Researcher: This site on a bacterial DinB superfamily protein poses a mixed chemical problem: a greasy helix near the N-terminus, loops with backbone groups to pair with, and a stretch rich in glutamate. We begin with an 85-residue helical minibinder.

The target sequence: MKIKWIVVLAFLFSLNISNSQNNQLPYYEISEYPSEYNEGTVVARMIDGLGFRYYWATEGLRDEDLAFKPSEGGRTTSETIDHIYGLTKTIINSALKKPNMATEEAEMTFAEKRAKTLNLLKQAADIFRKSDDLSEFTMVFVRGENTTEYPFWNQINGPISDALWHVGQVITHRRTSGNPFNSKVSVLQGKVRD

The starting binder: SKVSRDEFKDLLKAIVLAYMKENPDGEDDDEFIEQFEAAGRAAGRLTASQAADARRALKNVFKNRDNPEEALDLFADAMASIMFQ

Modeller: Every structure and binding outcome here is a computed prediction, and nothing is measured.

Researcher: Is the mutant with binder mutations N23D, G40M, L74M and F84W predicted to improve on the start?

Modeller: No, it is a predicted step backward. In the starting binder, L74 and F84 of helix 4 rest against target M108 and target I17 and S18, respectively. Loop residue N23 grazes target W5, and G40 of helix 2 grazes target F13. The mutant cannot be placed reliably, so contacts cannot identify a culprit. The start remains the parent sequence, the design we build on.

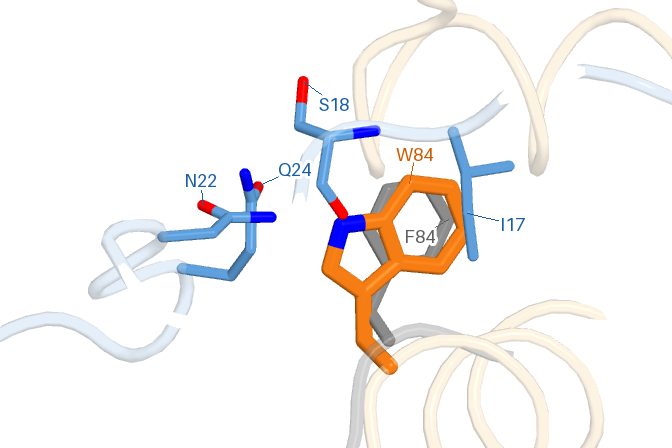
F84W, overlaid on the earlier pose near target I17, S18, N22 and Q24, with the old side chain gray, the new one orange and target residues blue. Dashes in these pictures mark polar contacts in a single prediction; the text counts only contacts that most of the models share.

Researcher: Would V3L, R5S, A39S and D53E make it bind any differently?

Modeller: Yes, it is predicted to bind far more strongly. In helix 1, R5 only skims target N22, whereas S5 hydrogen-bonds to target Q24. In helix 3, D53 has no lasting partner, whereas E53 hydrogen-bonds to target T109 and touches A111. Loop residue 3 keeps its contacts, and S39 in helix 2 meets target L9 and F13 as alanine does. The new polar contacts may help, but no mutation is isolated. All four enter the parent sequence.

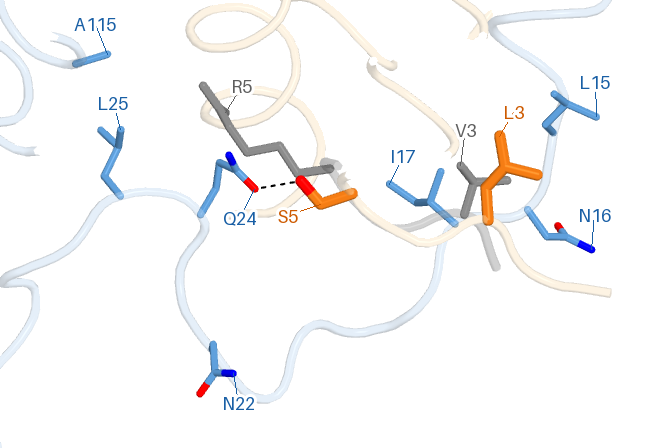
V3L and R5S, with target residues including L15, N16, N22 and Q24.

Researcher: Does the mutant with L3I, S39A, K63A and A78L hold on more tightly?

Modeller: Seemingly not; its predicted grip loosens greatly. K63A in helix 3 removes a salt bridge to target E107, and A78L in helix 4 keeps target A111 but loses E112. Binder E53 also lets go of target T109. Isoleucine at 3 adds target I17, and position 39 keeps its partners. The lost charge pair is one plausible cause among several.

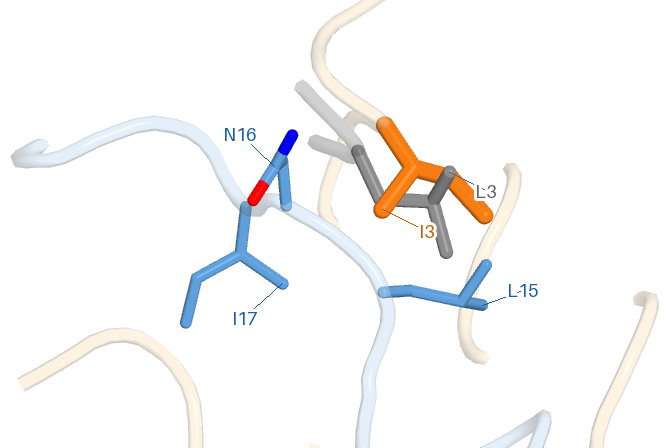
L3I beside target L15, N16 and I17.

Researcher: How does binding shift, if at all, with L3V and K9R?

Modeller: Predicted binding hardly shifts, so the parent sequence stays. Valine and leucine at 3 both touch target L15 and make backbone-to-backbone hydrogen bonds with target N16 and S18, which need no particular side chain. In helix 1, K9 only brushes target Q24, and R9 finds no regular partner. This suggests V3L contributes little to the earlier gain.

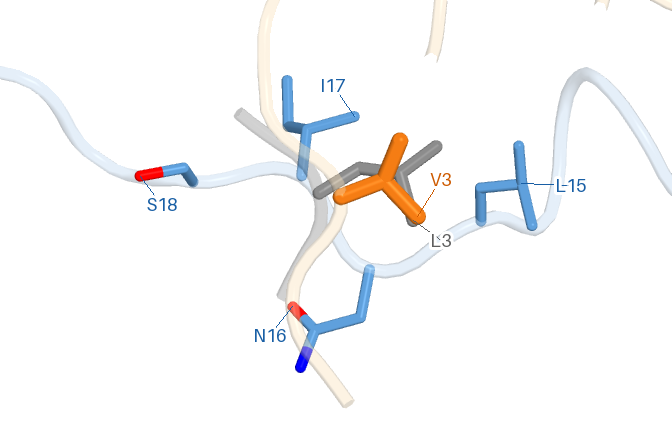
L3V beside target L15, N16, I17 and S18.

Researcher: Could L12I and E53T cost the binder some grip?

Modeller: Yes, the modelled grip loosens sharply. In helix 1, isoleucine makes fuller contact with the target's own L12, but T53 loses target T109 and A111. The binder shifts, breaking the salt bridge from its R56 to target D63 and the hydrogen bond from its N60 to the backbone of target E107. A short, neutral threonine may anchor helix 3 poorly, though L12I could also move the binder.

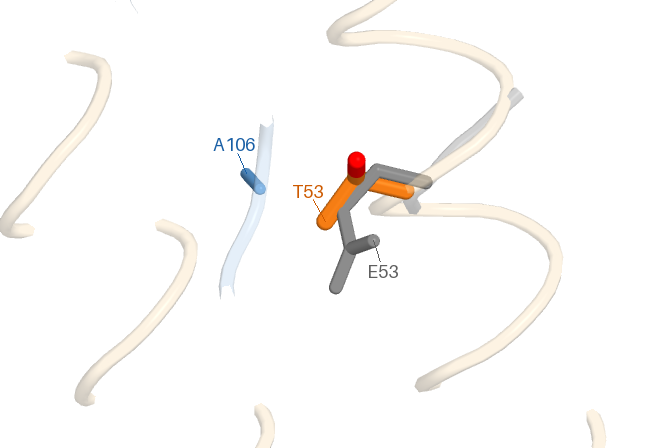
E53T near target A106, with the old binder overlaid on the new pose.

Researcher: Is L11Y predicted to improve on the parent sequence?

Modeller: No, the prediction is roughly equal, and leucine stays. This helix 1 position trades contact with target L12 for target L15, plausibly exchanging one hydrophobic contact for another of similar worth.

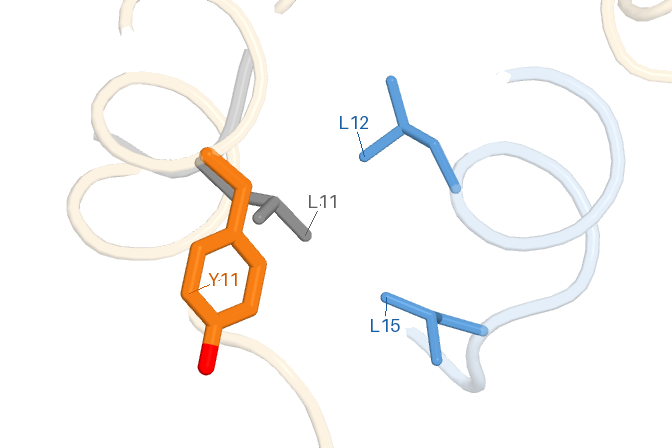
L11Y with target L12 and L15.

Researcher: Would E53D with L74N change how it binds?

Modeller: Yes, it is expected to bind more strongly, and both enter the parent sequence. The contacts do not readily explain this. D53 loses the hydrogen bond to target T109, while N74 keeps target M108 and E112 but loses K116. Binder M79 regains target F13, but does so in mutants that bring no gain too. Perhaps an amide suits the charged neighbourhood of target E112 better than leucine, though the two mutations are not separated.

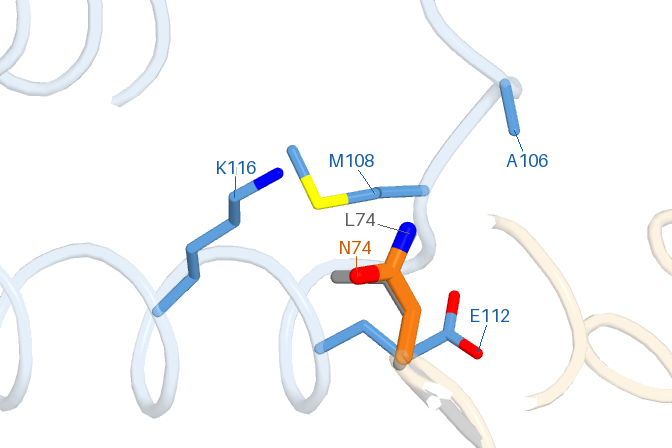
L74N among target A106, M108, E112 and K116.

Researcher: Does the N74G mutant hold the target more tightly?

Modeller: Apparently not; its computed hold is far looser. Without a side chain, position 74 loses target M108 and E112, and binder R56 and N60 lose target D63 and E107. I infer that this helix 4 side chain also helps keep helix 3 seated.

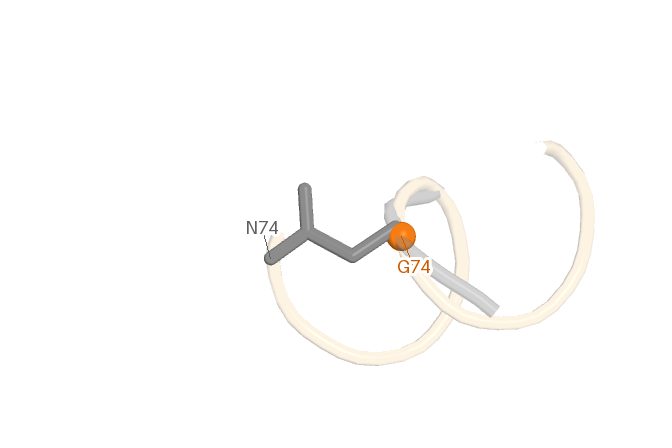
N74G, with the old binder overlaid on the new pose and no target residue close enough to draw.

Researcher: Which way, if any, does binding move with E22Q and N74P?

Modeller: Predicted binding moves steeply downward. E22 in helix 1 hydrogen-bonds to target W5 and the backbone of target I3, whereas Q22 merely touches I3. P74 loses target M108 and E112, and the same helix 3 links vanish as with glycine. Proline lacks a backbone NH and may distort helix 4, but either mutation could contribute.

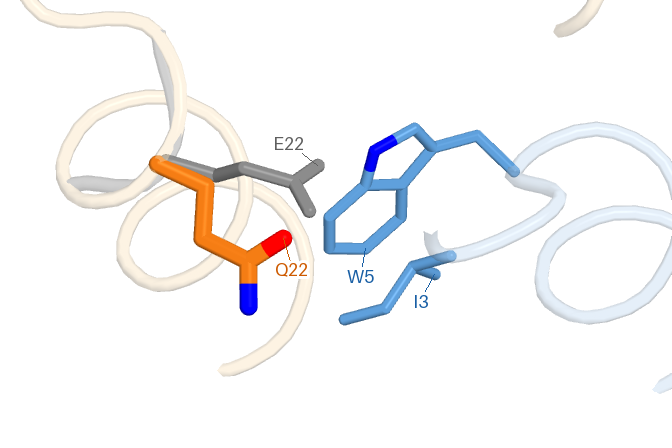
E22Q near target I3 and W5, with the old binder overlaid on the new pose.

Researcher: Could R56A weaken the grip?

Modeller: Yes, the predicted grip loosens. The long, positive arginine in helix 3 pairs with target D63, while alanine only grazes target T109. Contacts from binder L3 to target I17 and binder A78 to target A111 also go. As a lone mutation, it supports a useful role for that salt bridge.

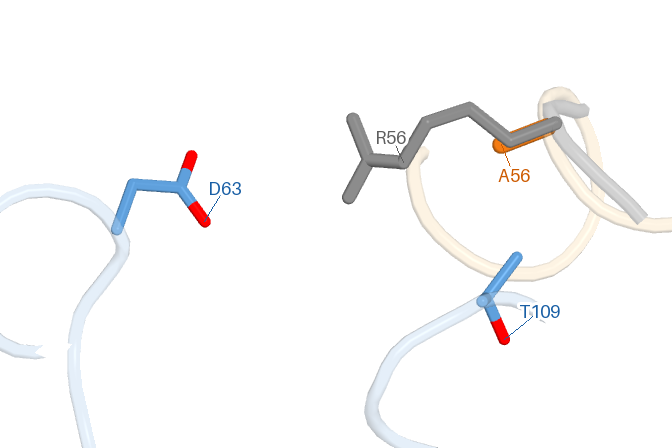
R56A with target D63 and T109.

Researcher: Is the mutant with S5R and S39A expected to be an improvement?

Modeller: No, it is a large predicted step backward. Both mutations restore starting residues. R5 adds hydrogen bonds to target N23, which S5 simply touches, and A39 still meets target L9 and F13. Elsewhere, binder L3 loses target I17 and binder A78 loses target A111. These contacts explain the size of the drop poorly, but at least one serine seems to matter.

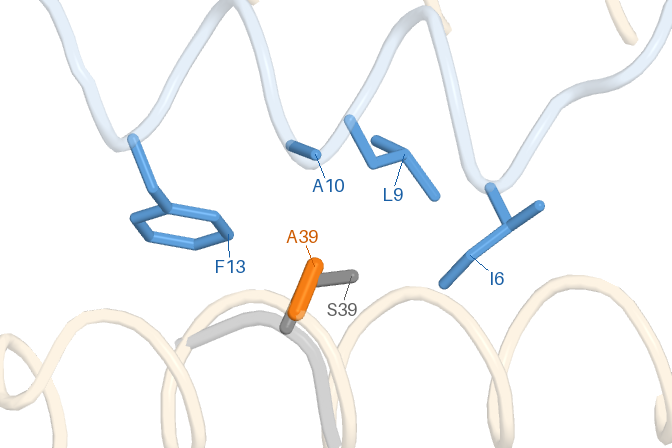
S39A among target I6, L9, A10 and F13.

Researcher: Would K2H leave the binder binding any differently?

Modeller: No, essentially no differently in the prediction, so lysine stays. Both residues lie against target I17 and S18 from the binder's opening loop, and histidine adds target N16. A full positive charge appears unnecessary here.

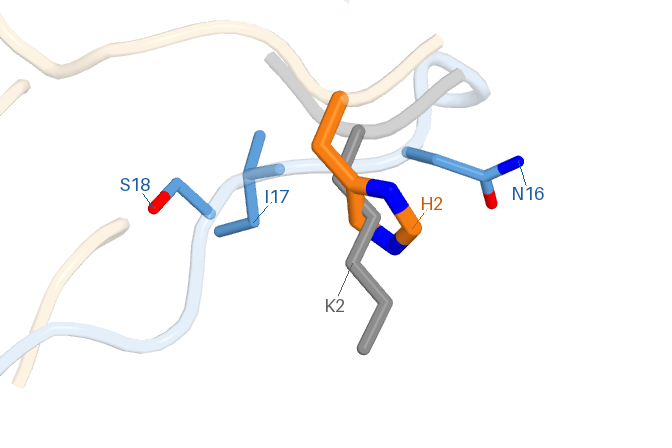
K2H beside target N16, I17 and S18.

Researcher: Does E70L give a tighter hold?

Modeller: Seemingly not; the modelled hold is much weaker. E70 in helix 4 sits near the like charge of target E105, but also hydrogen-bonds to the backbone of target A106 and forms a salt bridge with target K116. Leucine touches target E104, E105 and A106 and can make neither polar link. Binder K2, N60 and N74 each lose a contact too. Those losses seem to outweigh any relief from repulsion.

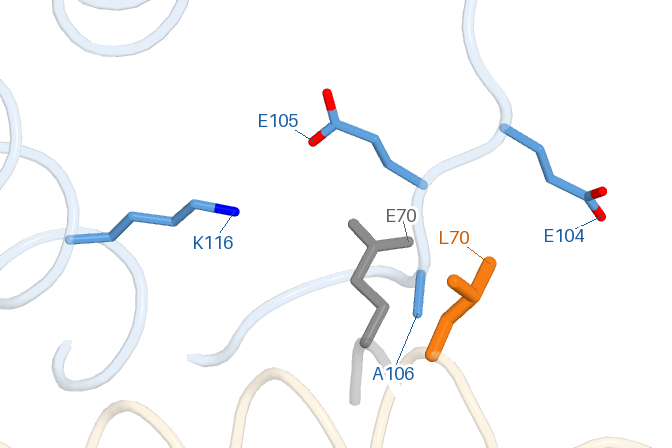
E70L among target E104, E105, A106 and K116.

Researcher: How does binding respond to E22K, G40N, R56V and A57K?

Modeller: It is predicted to fall a long way. In the parent sequence, E22 hydrogen-bonds to target I3 and W5, and R56 pairs with target D63. The small G40 lies just within reach of target F13, as A57 of helix 3 does of target T109 and E112. Charge changes and crowding are both possible causes, but the mutant has no dependable placement to inspect.

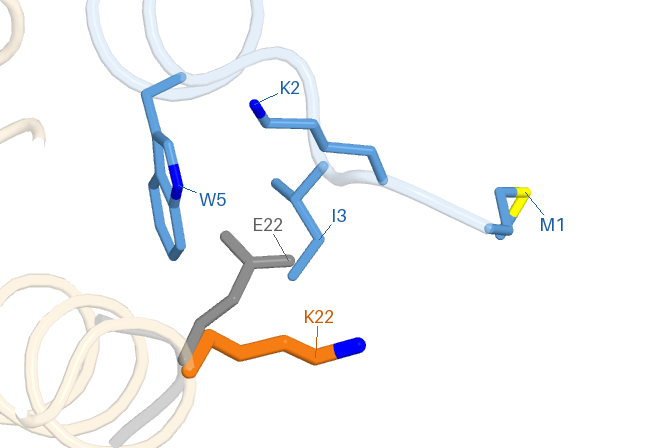
E22K, overlaid on the earlier pose near target M1, K2, I3 and W5.

Researcher: Could S39N cost some grip?

Modeller: No, the predicted grip tightens, and N39 joins the parent sequence. It keeps target L9 and F13 and adds A10, so the longer side chain may fit this face of the target helix more fully. Other changes could contribute: binder E22 trades contact with target I3 for a salt bridge to target K4, while binder Q35 loses its hydrogen bond to the backbone of target I6.

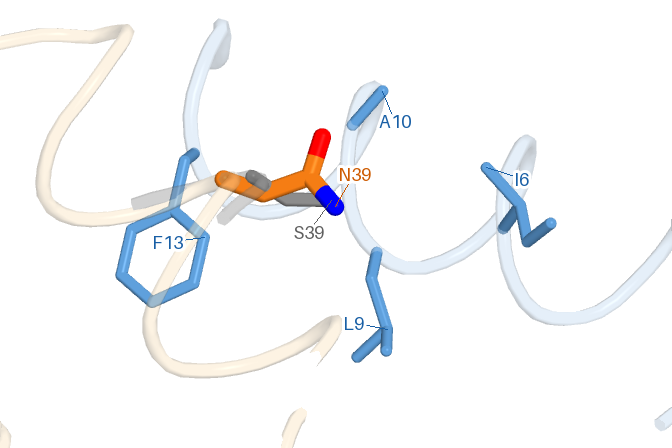
S39N among target I6, L9, A10 and F13.

Researcher: Are S4Q and E70W together predicted to beat the parent sequence?

Modeller: No, they come out roughly level, and neither is kept. Loop position 4 skims target S18 either way. W70 gives up the hydrogen bond to target A106, but escapes the repulsion from target E105 and adds contact with M108. Binder S49 gains a hydrogen bond to the backbone of target D63, while binder K63 loses its salt bridge. The broad ring may compensate where leucine cannot, although this parent sequence already lacks the bridge to target K116, and S4Q complicates the comparison.

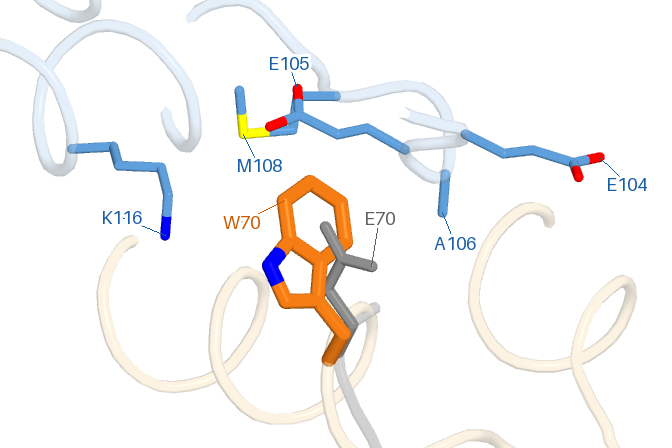
E70W among target E104, E105, A106, M108 and K116.

Researcher: Which design is best overall?

Modeller: The one carrying V3L, R5S, A39N and L74N, with position 53 back at aspartate. It is predicted to bind far better than the start, and its interface is modelled with confidence.

Its sequence: SKLSSDEFKDLLKAIVLAYMKENPDGEDDDEFIEQFEANGRAAGRLTASQAADARRALKNVFKNRDNPEEALDNFADAMASIMFQ

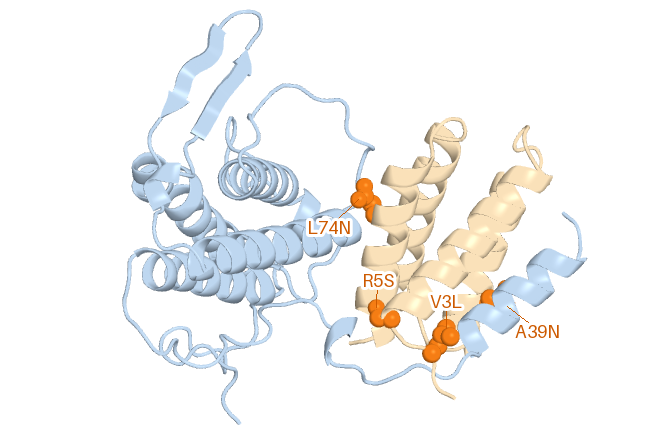
The whole final complex, with the target pale blue, the binder pale orange and side chains that differ from the start as orange spheres.

Researcher: What does this target want from a binder?

Modeller: The predictions favor a mostly hydrophobic cover over the target's N-terminal helix. Binder F8, L11, I15, Y19, F32, F36, L46, M79 and M83 surround target W5, V8, L9, L12 and F13, though most of these roles rest on the structure alone. Beside them, asparagine beats serine at binder position 39, and both mutants that restore alanine fare much worse, albeit with other mutations. Leucine or valine serves at binder position 3, whose backbone pairs with the target loop. Serine is the safer choice at 5, though never isolated.

Around the charged regions, the predictions favor polar partners: binder R56 for target D63, N60 and K63 for target E107, N74 against target M108 and E112, and E22 near target K2, K4 and W5. Lone mutations support R56 and N74 most directly. Aspartate or glutamate appears suitable at binder position 53, and glutamate or possibly tryptophan at 70.

They argue against glycine at binder position 74, alanine at 56 and leucine at 70, and, less cleanly, against proline at 74, threonine at 53 and replacing E22. Before removing an apparent charge clash, check what else that side chain holds.